# An antibody Fv against a Nostocales PRC-barrel domain-containing protein

Target, a PRC-barrel domain-containing protein from Nostocales: MFSIGDYVLNQKTGHLGKVVGYGNSLANNVDITTLRVIVTETANSQKQVFIVEDEVSRWVRWSVV

Starting Fv, each chain numbered sequentially (H: heavy, L: light; target residues unprefixed): VH: EVQLQESGTELVKPGASVKISCKASGYLSEDDVIHWVKQRPEQGLEWIGYIIPFNGETKYNEKFKVKATLTADQSSSTAYMQLNSLTSEDSAVYFCKRANFLEVSADYWGQGTTLTVSS VL: DIELTQSPSSLSASLGGKVTITCKASQDISKYLGWYQHKPGKGPRLLIHYSYFLLPGIPSRFRGSGSGRDYSFSISNLEGGDIATYYCLQTHSGNTFGGGTKLEIK

The two are predicted to dock like this:
């Protein structure tokens, strides 16, 4: 559903970022498709860049505000 | 520090046009959006439209499609709104607002441009 | 076009009290709704986005909730600095501001 470079918001955690890929995870013995999102946050005047990976269903397209 | 600087107050005659500017401090990336909002004292806030200065993409409130034209000069980090065929209904404070798709806290508003249309 | 009906248009409350403002959309807006605080002489300040996420630095006494067409915003433990006009904003399709709620504290 999402493409590389799409802006997305995690509905549970509030993370905002760009899609960099898909992955898989095992949850309750079910293989679940995940979305890999690159997130940049500023803390204590330092930028931190990291991957947040979570179920595809937890992400929504974020192109408004 | 001033994040958005709007052009100053305008007094104009009916039928004229005006072009309001909004200069951002710093670089406007592909993730930045400039919105325009109209405020009249008894009528609250009305969204006019937006422009993405990086690529020129615009979207308008249907109510303002004929009235307003949004443009930008990416090299100077400046957005513009032209209002045409002015009437007394266009007298208002006009805000520009900078938003960013990746950083929701980067929600900055200009101080507003007061437009008075008077004969 | 999406309409937002914001209620009430004004209200008065006591210091330390709690108020609730509602915003009803003419169609499902899938939580693409924010809440703004607007004080005279200043630009509006975004408090909440996506129905319930507080912006950094906004105290937890501000809360948002809702989904579909029906959204709610509350302020607990009211302070004098909360005197303002509050607006909901939908961003699902274009933008639409609610009519605003003028809050006074007695």
């Amino acid at each position: 559903m999402f493409s590389i470079g799409d802006y997305v918001l995690n509905q549970k955690t509030g993370h905002l970022g760009k899609v960099v890929g898909y992955g898989n995870s095992l949850a309750n013995n079910v293989d679940i498709t995940t979305l890999r999102v690159i997130v940049t946050e500023t803390a204590n005047s330092q930028k931190q860049v990291f991957i947040v990976e979570d179920e595809v269903s937890r992400w929504v397209r974020w192109s408004v505000v | 520090e001033v994040q958005l600087q709007e052009s100053g107050t305008e007094l104009v005659k009916p039928g004229a046009s005006v072009k309001i500017s909004c200069k951002a401090s710093g670089y406007l990336s592909e993730d930045d959006v400039i919105h325009w909002v109209k405020q009249r004292p008894e009528q609250g806030l009305e969204w006019i439209g937006y422009i993405i200065p990086f690529n020129g993409e615009t979207k308008y409130n249907e109510k303002f499609k004929v009235k307003a034209t949004l443009t930008a000069d990416q090299s100077s980090s400046t957005a513009y709104m032209q209002l045409n065929s002015l009437t007394s209904e266009d007298s208002a404070v006009y805000f520009c607002k900078r938003a960013n798709f990746l950083e929701v806290s980067a929600d900055y508003w200009g101080q507003g441009t007061t437009l008075t249309v008077s004969s | 076009d999406i309409e937002l009906t914001q209620s009430p248009s004004s209200l008065s409350a006591s210091l330390g009290g709690k108020v609730t403002i509602t915003c009803k959309a003419s169609q499902d807006i899938s939580k693409y709704l924010g809440w703004y605080q607007h004080k005279p002489g200043k630009g509006p300040r975004l408090l909440i986005h996506y129905s319930y996420f507080l912006l950094p630095g906004i105290p937890s006494r501000f809360r948002g909730s809702g989904s579909g067409r029906d959204y709610s915003f509350s302020i607990s433990n009211l302070e004098g600095g909360d005197i303002a006009t509050y607006y909901c904003l939908q961003t699902h399709s274009g933008n639409t501001f609610g009519g605003g709620t003028k809050l006074e504290i007695k």

All structures and effects described here are computational predictions, untested by experiment.

## CDR-H3 and CDR-L2

H:p.Leu102Asn was predicted to destabilize the complex relative to the starting design, the initial parent. In CDR-H3, the leucine had rested against the target's Tyr7, Gly17 and Lys18. Asparagine kept only Gly17 and added a hydrogen bond to Thr40, while H:Phe101 lost its backbone hydrogen bond to Trp62. The new polar contact apparently could not replace the hydrophobic packing.

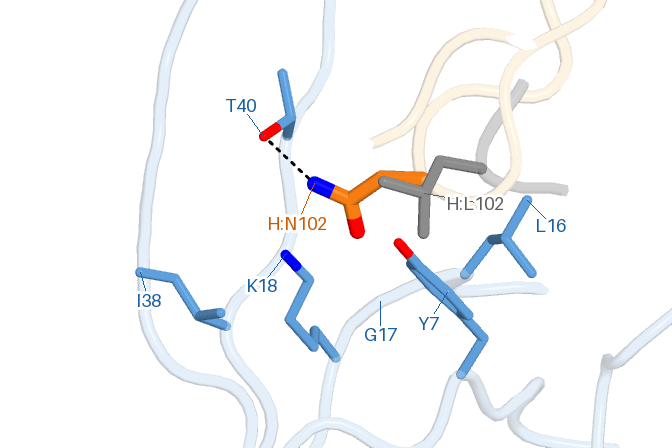
H:p.Leu102Asn near target Tyr7, Gly17, Lys18 and Thr40, with the old side chain gray, the new one orange and target residues blue. Only one of the repeated predictions is pictured each time, with dashes for its possible hydrogen bonds; the description keeps to bonds found in a majority of the models.

With H:p.Leu102Asn/L:p.Phe53His, predicted affinity was lower than the parent's. H:Asn102 touched Tyr7 and Gly17 and bonded backbone to backbone with Thr40, but H:Phe101 again lost its Trp62 bond. In CDR-L2, phenylalanine had covered Leu9 and Gln11 through Gly14; histidine packed only on Thr13 and Gly14, hydrogen-bonding to the Gln11 and Gly14 backbones. Histidine did not rescue the asparagine mutant, and its own effect was not isolated.

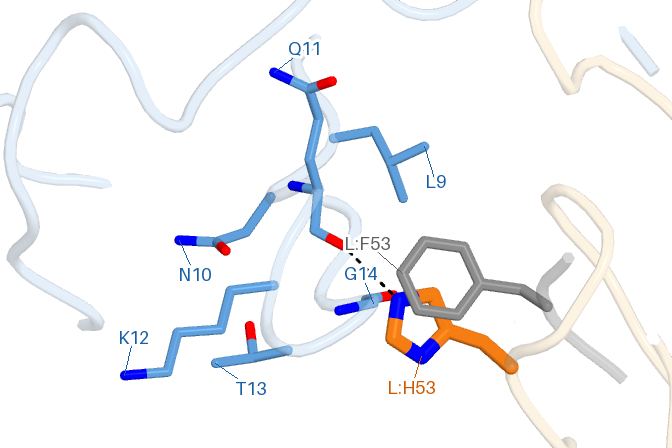
L:p.Phe53His beside target Leu9 through Gly14.

For H:p.Leu102Phe, the modelled interaction got weaker. The ring retained the leucine's partners and added Ile38 and Thr40, so the contacts did not explain the loss. A rigid aromatic group may have fitted this surface awkwardly.

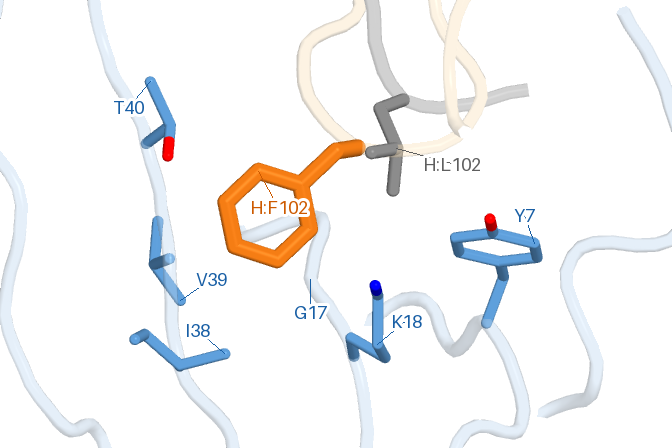
H:p.Leu102Phe with target Tyr7, Gly17, Lys18, Ile38 and Thr40.

H:p.Phe101Met was predicted to stabilize the complex and became the parent. The CDR-H3 phenylalanine had contacted Tyr7 and Ser63, with a backbone hydrogen bond to Trp62. Methionine gave up that bond and Ser63, but packed against Tyr7, Trp62, Val64 and Val65. Its flexible chain probably conformed better to the target's hydrophobic C-terminal tail.

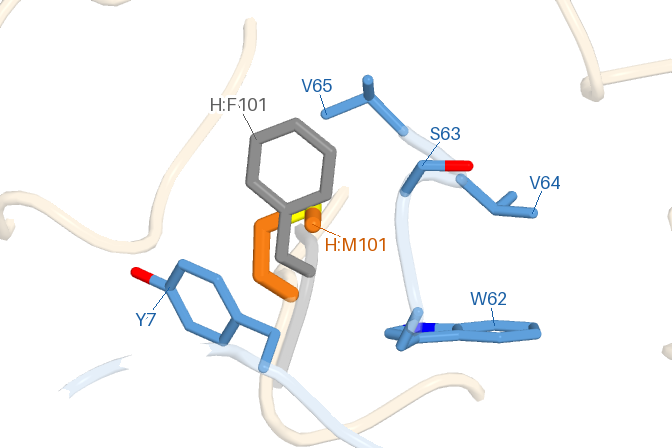
H:p.Phe101Met with target Tyr7 and Trp62 through Val65.

L:p.Tyr52Asn left predicted affinity about the same and was not kept. The shorter CDR-L2 residue lost tyrosine's hydrogen bond to the Gln11 backbone. Nearby, L:His49 gained a bond to the Gly14 backbone and L:Tyr50 left Val60. The original bond seemed dispensable or compensated.

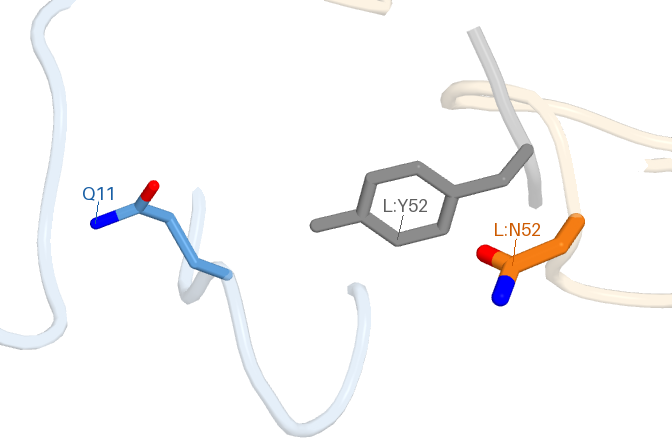
L:p.Tyr52Asn beside target Gln11.

## Around Tyr7 and the target's tail

The predicted effect of H:p.Asp31Asn was neutral, so the parent stayed. Removing this CDR-H1 charge ended a salt bridge with Lys18 but preserved packing and hydrogen bonding with Tyr7. The bridge probably contributed little, as often happens when water competes for charged groups.

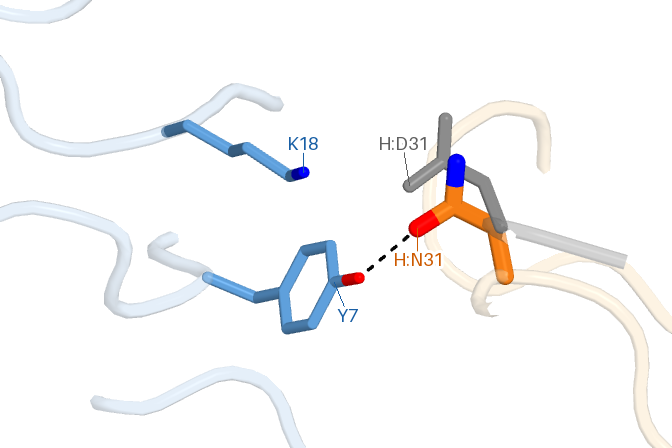
H:p.Asp31Asn with target Tyr7 and Lys18.

H:p.Ala99Val hardly changed the modelled interaction and was dropped. This CDR-H3 alanine had only grazed Val65, whereas valine packed against it. H:Lys97 also engaged Val65, but H:His35 lost its hydrogen bond to that residue's backbone and H:Met101 left Val64. Gains and losses appeared to cancel.

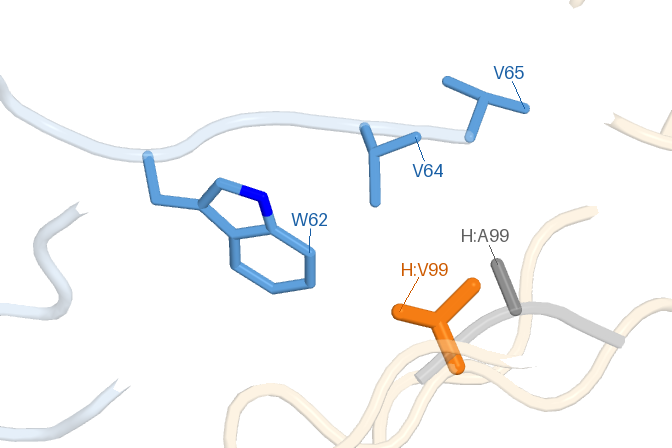
H:p.Ala99Val near target Trp62, Val64 and Val65.

With H:p.Leu102Met, predicted affinity matched the parent's closely, and leucine stayed. Methionine preserved the Tyr7, Gly17 and Lys18 contacts and also reached Ile38. Together with asparagine and phenylalanine, this suggested a preference for a hydrophobic, nonaromatic side chain.

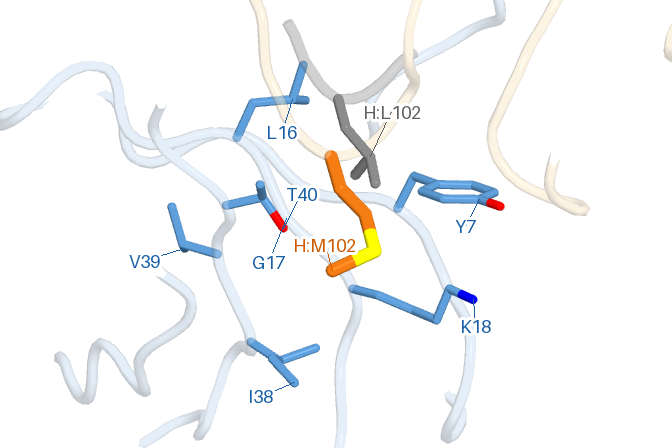
H:p.Leu102Met with target Tyr7, Gly17, Lys18 and Ile38.

H:p.Asp31Met had an essentially neutral predicted effect and was not retained. Methionine still lay against Tyr7 but lost aspartate's hydrogen bond and salt bridge. H:Glu30 also lost its bridge to Lys18, and H:Met101 left Tyr7 and Trp62. The contacts did not explain this tolerance, although both mutants at H:31 suggested that its charge was optional.

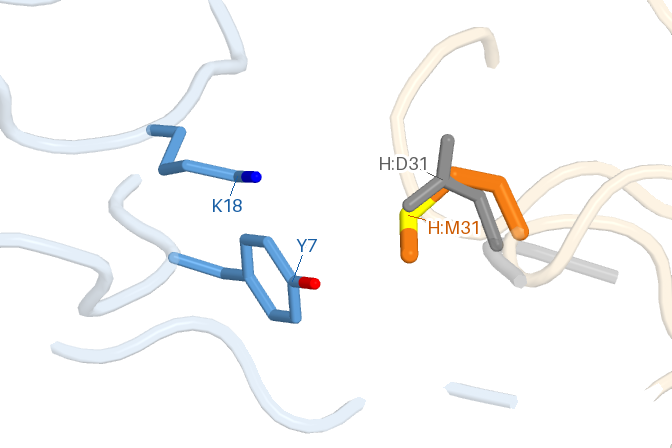
H:p.Asp31Met beside target Tyr7 and Lys18.

For H:p.Val33Ile, the modelled interaction was about as strong as before, leaving the parent unchanged. The CDR-H1 valine had made no consistent target contact. Isoleucine reached Val64, but this extra touch seemed to add little.

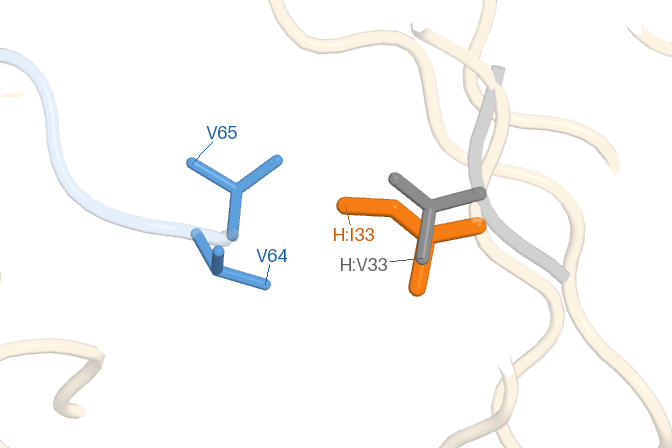
H:p.Val33Ile near target Val64 and Val65.

H:p.Met101Trp was predicted to destabilize the complex. Tryptophan kept Tyr7, Trp62 and Val64 but lost Val65, and L:Tyr32 stopped packing on Trp62. Like the original phenylalanine, it touched Ser63 and made the backbone hydrogen bond to Trp62. Both aromatics fared worse than methionine, suggesting that adaptable packing mattered more than that bond.

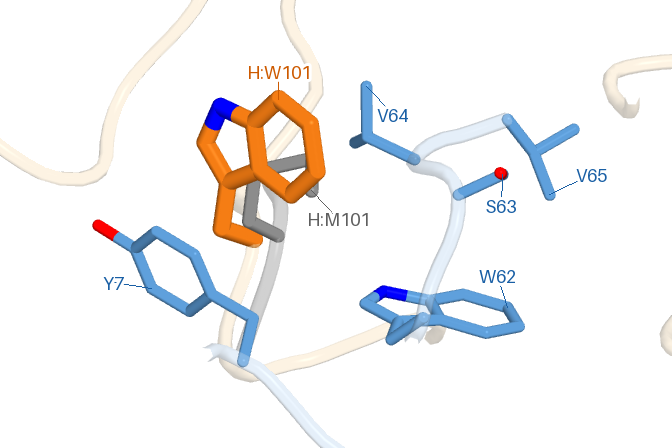
H:p.Met101Trp with target Tyr7 and Trp62 through Val65.

## CDR-L2 at the Gln11 loop

Predicted affinity was lower with L:p.Phe53Ser. Phenylalanine had covered Gln11 through Gly14 in this parent, whereas serine made no lasting contact. Neighboring L:Tyr50 also lost Gln11 and Val60. A larger side chain probably both covered this loop and supported the tyrosine.

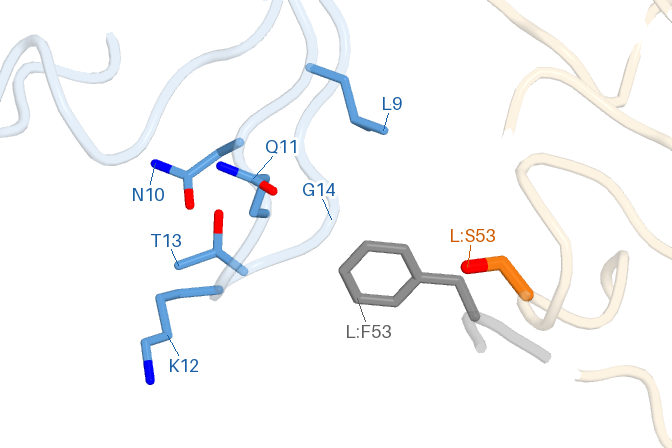
L:p.Phe53Ser beside target Leu9 through Gly14.

## Residues surrounding Val64 and Val65

H:p.Tyr50His made no appreciable difference to the modelled interaction and was set aside. Neither ring at this CDR-H2 position contacted the target consistently, which plausibly explained the result. Elsewhere, H:Lys97 gained a hydrogen bond to the Val65 backbone and L:Tyr32 left Trp62.

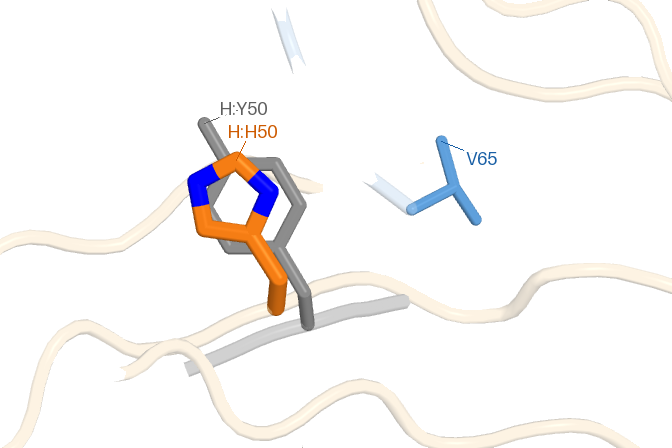
H:p.Tyr50His near target Val65.

The predicted effect of H:p.Tyr50Leu was positive, and this mutant became the parent. Unlike tyrosine or histidine, leucine packed against Val64. H:Glu57 picked up Val65, while H:His35 lost its packing and hydrogen bond there. An aliphatic side chain seemed a better partner for the valine than either polar ring.

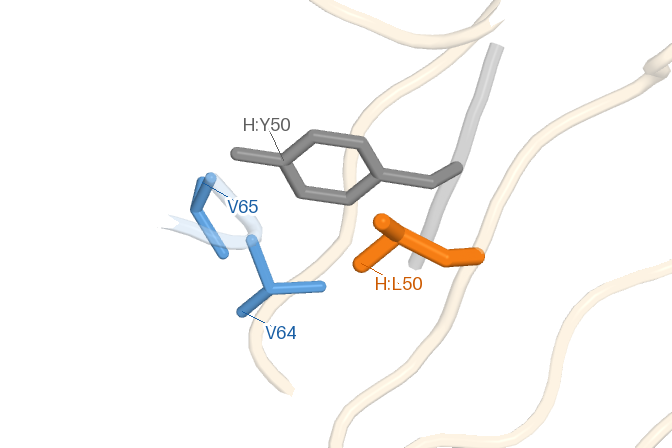
H:p.Tyr50Leu with target Val64 and Val65.

With H:p.Ala99Ile, the modelled interaction got weaker. Alanine had made no stable contact in this parent. Isoleucine reached Val64, but the binding pose moved, and both H:Leu50 and H:Met101 lost that residue. H:His35 and H:Lys97 replaced H:Glu57 at Val65. Valine had been tolerated in the earlier parent, so the larger isoleucine may have crowded out better contacts.

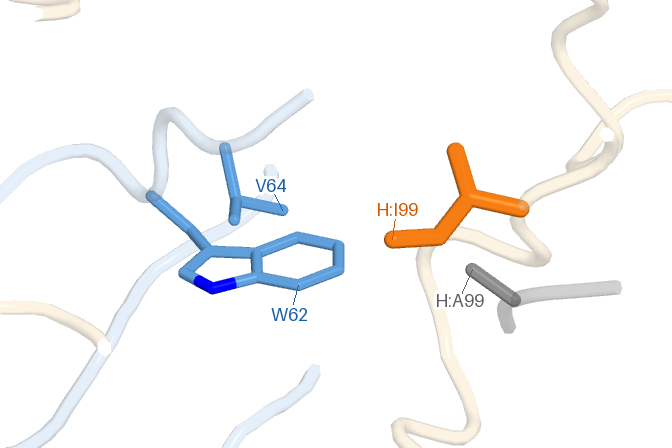
H:p.Ala99Ile near target Trp62 and Val64.

L:p.Phe53Leu/L:p.Asn95Pro was predicted to stabilize the complex and was carried forward. L:Leu53 kept Gln11 and Gly14, trading Lys12 and Thr13 for Leu9. In CDR-L3, proline packed on Val65, where asparagine had made no steady contact. H:His35 and H:Leu50 also met Val65 as H:Glu57 left it, and H:His35 hydrogen-bonded to the Val64 backbone. Better enclosure of the tail was a plausible cause, but neither mutation was tried alone.

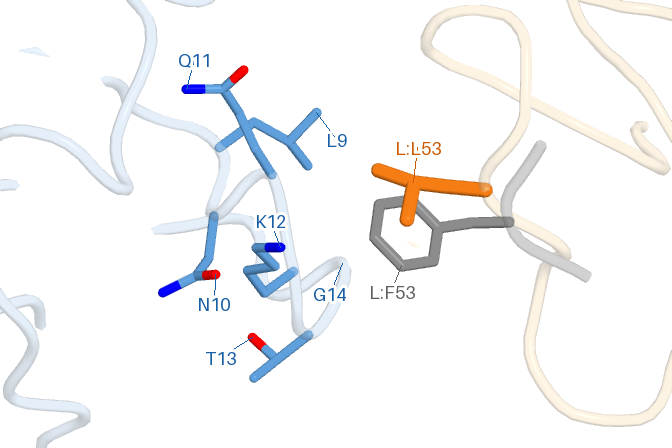
L:p.Phe53Leu beside target Leu9 through Gly14.

## The whole interface

The best design combined H:p.Tyr50Leu/H:p.Phe101Met/L:p.Phe53Leu/L:p.Asn95Pro. Its predicted affinity was far higher than the starting design's, and its interface was modelled with confidence.

Its sequence: VH: EVQLQESGTELVKPGASVKISCKASGYLSEDDVIHWVKQRPEQGLEWIGLIIPFNGETKYNEKFKVKATLTADQSSSTAYMQLNSLTSEDSAVYFCKRANMLEVSADYWGQGTTLTVSS VL: DIELTQSPSSLSASLGGKVTITCKASQDISKYLGWYQHKPGKGPRLLIHYSYLLLPGIPSRFRGSGSGRDYSFSISNLEGGDIATYYCLQTHSGPTFGGGTKLEIK

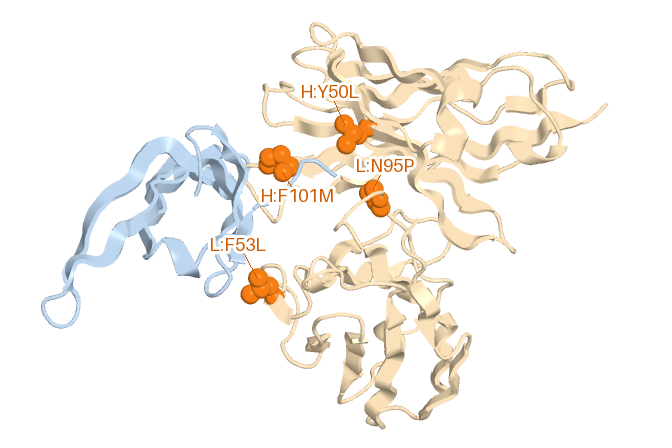
The final complex, with the target pale blue, the binder pale orange and side chains differing from the start as orange spheres.

The predictions favored nonaromatic, hydrophobic packing around the target's tail: flexible methionine at H:101 against Tyr7, Trp62 and Val64, and leucine at H:50 against Val64 and Val65. Along the Gly17–Lys18 strand, they favored leucine or methionine at H:102. At the Gln11 loop, L:53 appeared to need a substantial hydrophobic residue, with leucine there and proline at L:95 supported only as a pair.

L:Tyr50 against Leu9, Gln11, Val60 and Trp62, and L:Tyr32 at Arg61 and Trp62, also formed part of the interface, although neither was varied. The H:Asp31 salt bridge and L:Tyr52 hydrogen bond seemed replaceable.

The predictions disfavored phenylalanine or tryptophan at H:101, asparagine or phenylalanine at H:102, serine at L:53 and isoleucine at H:99. Extra contacts alone were a poor guide to which side chains suited this target.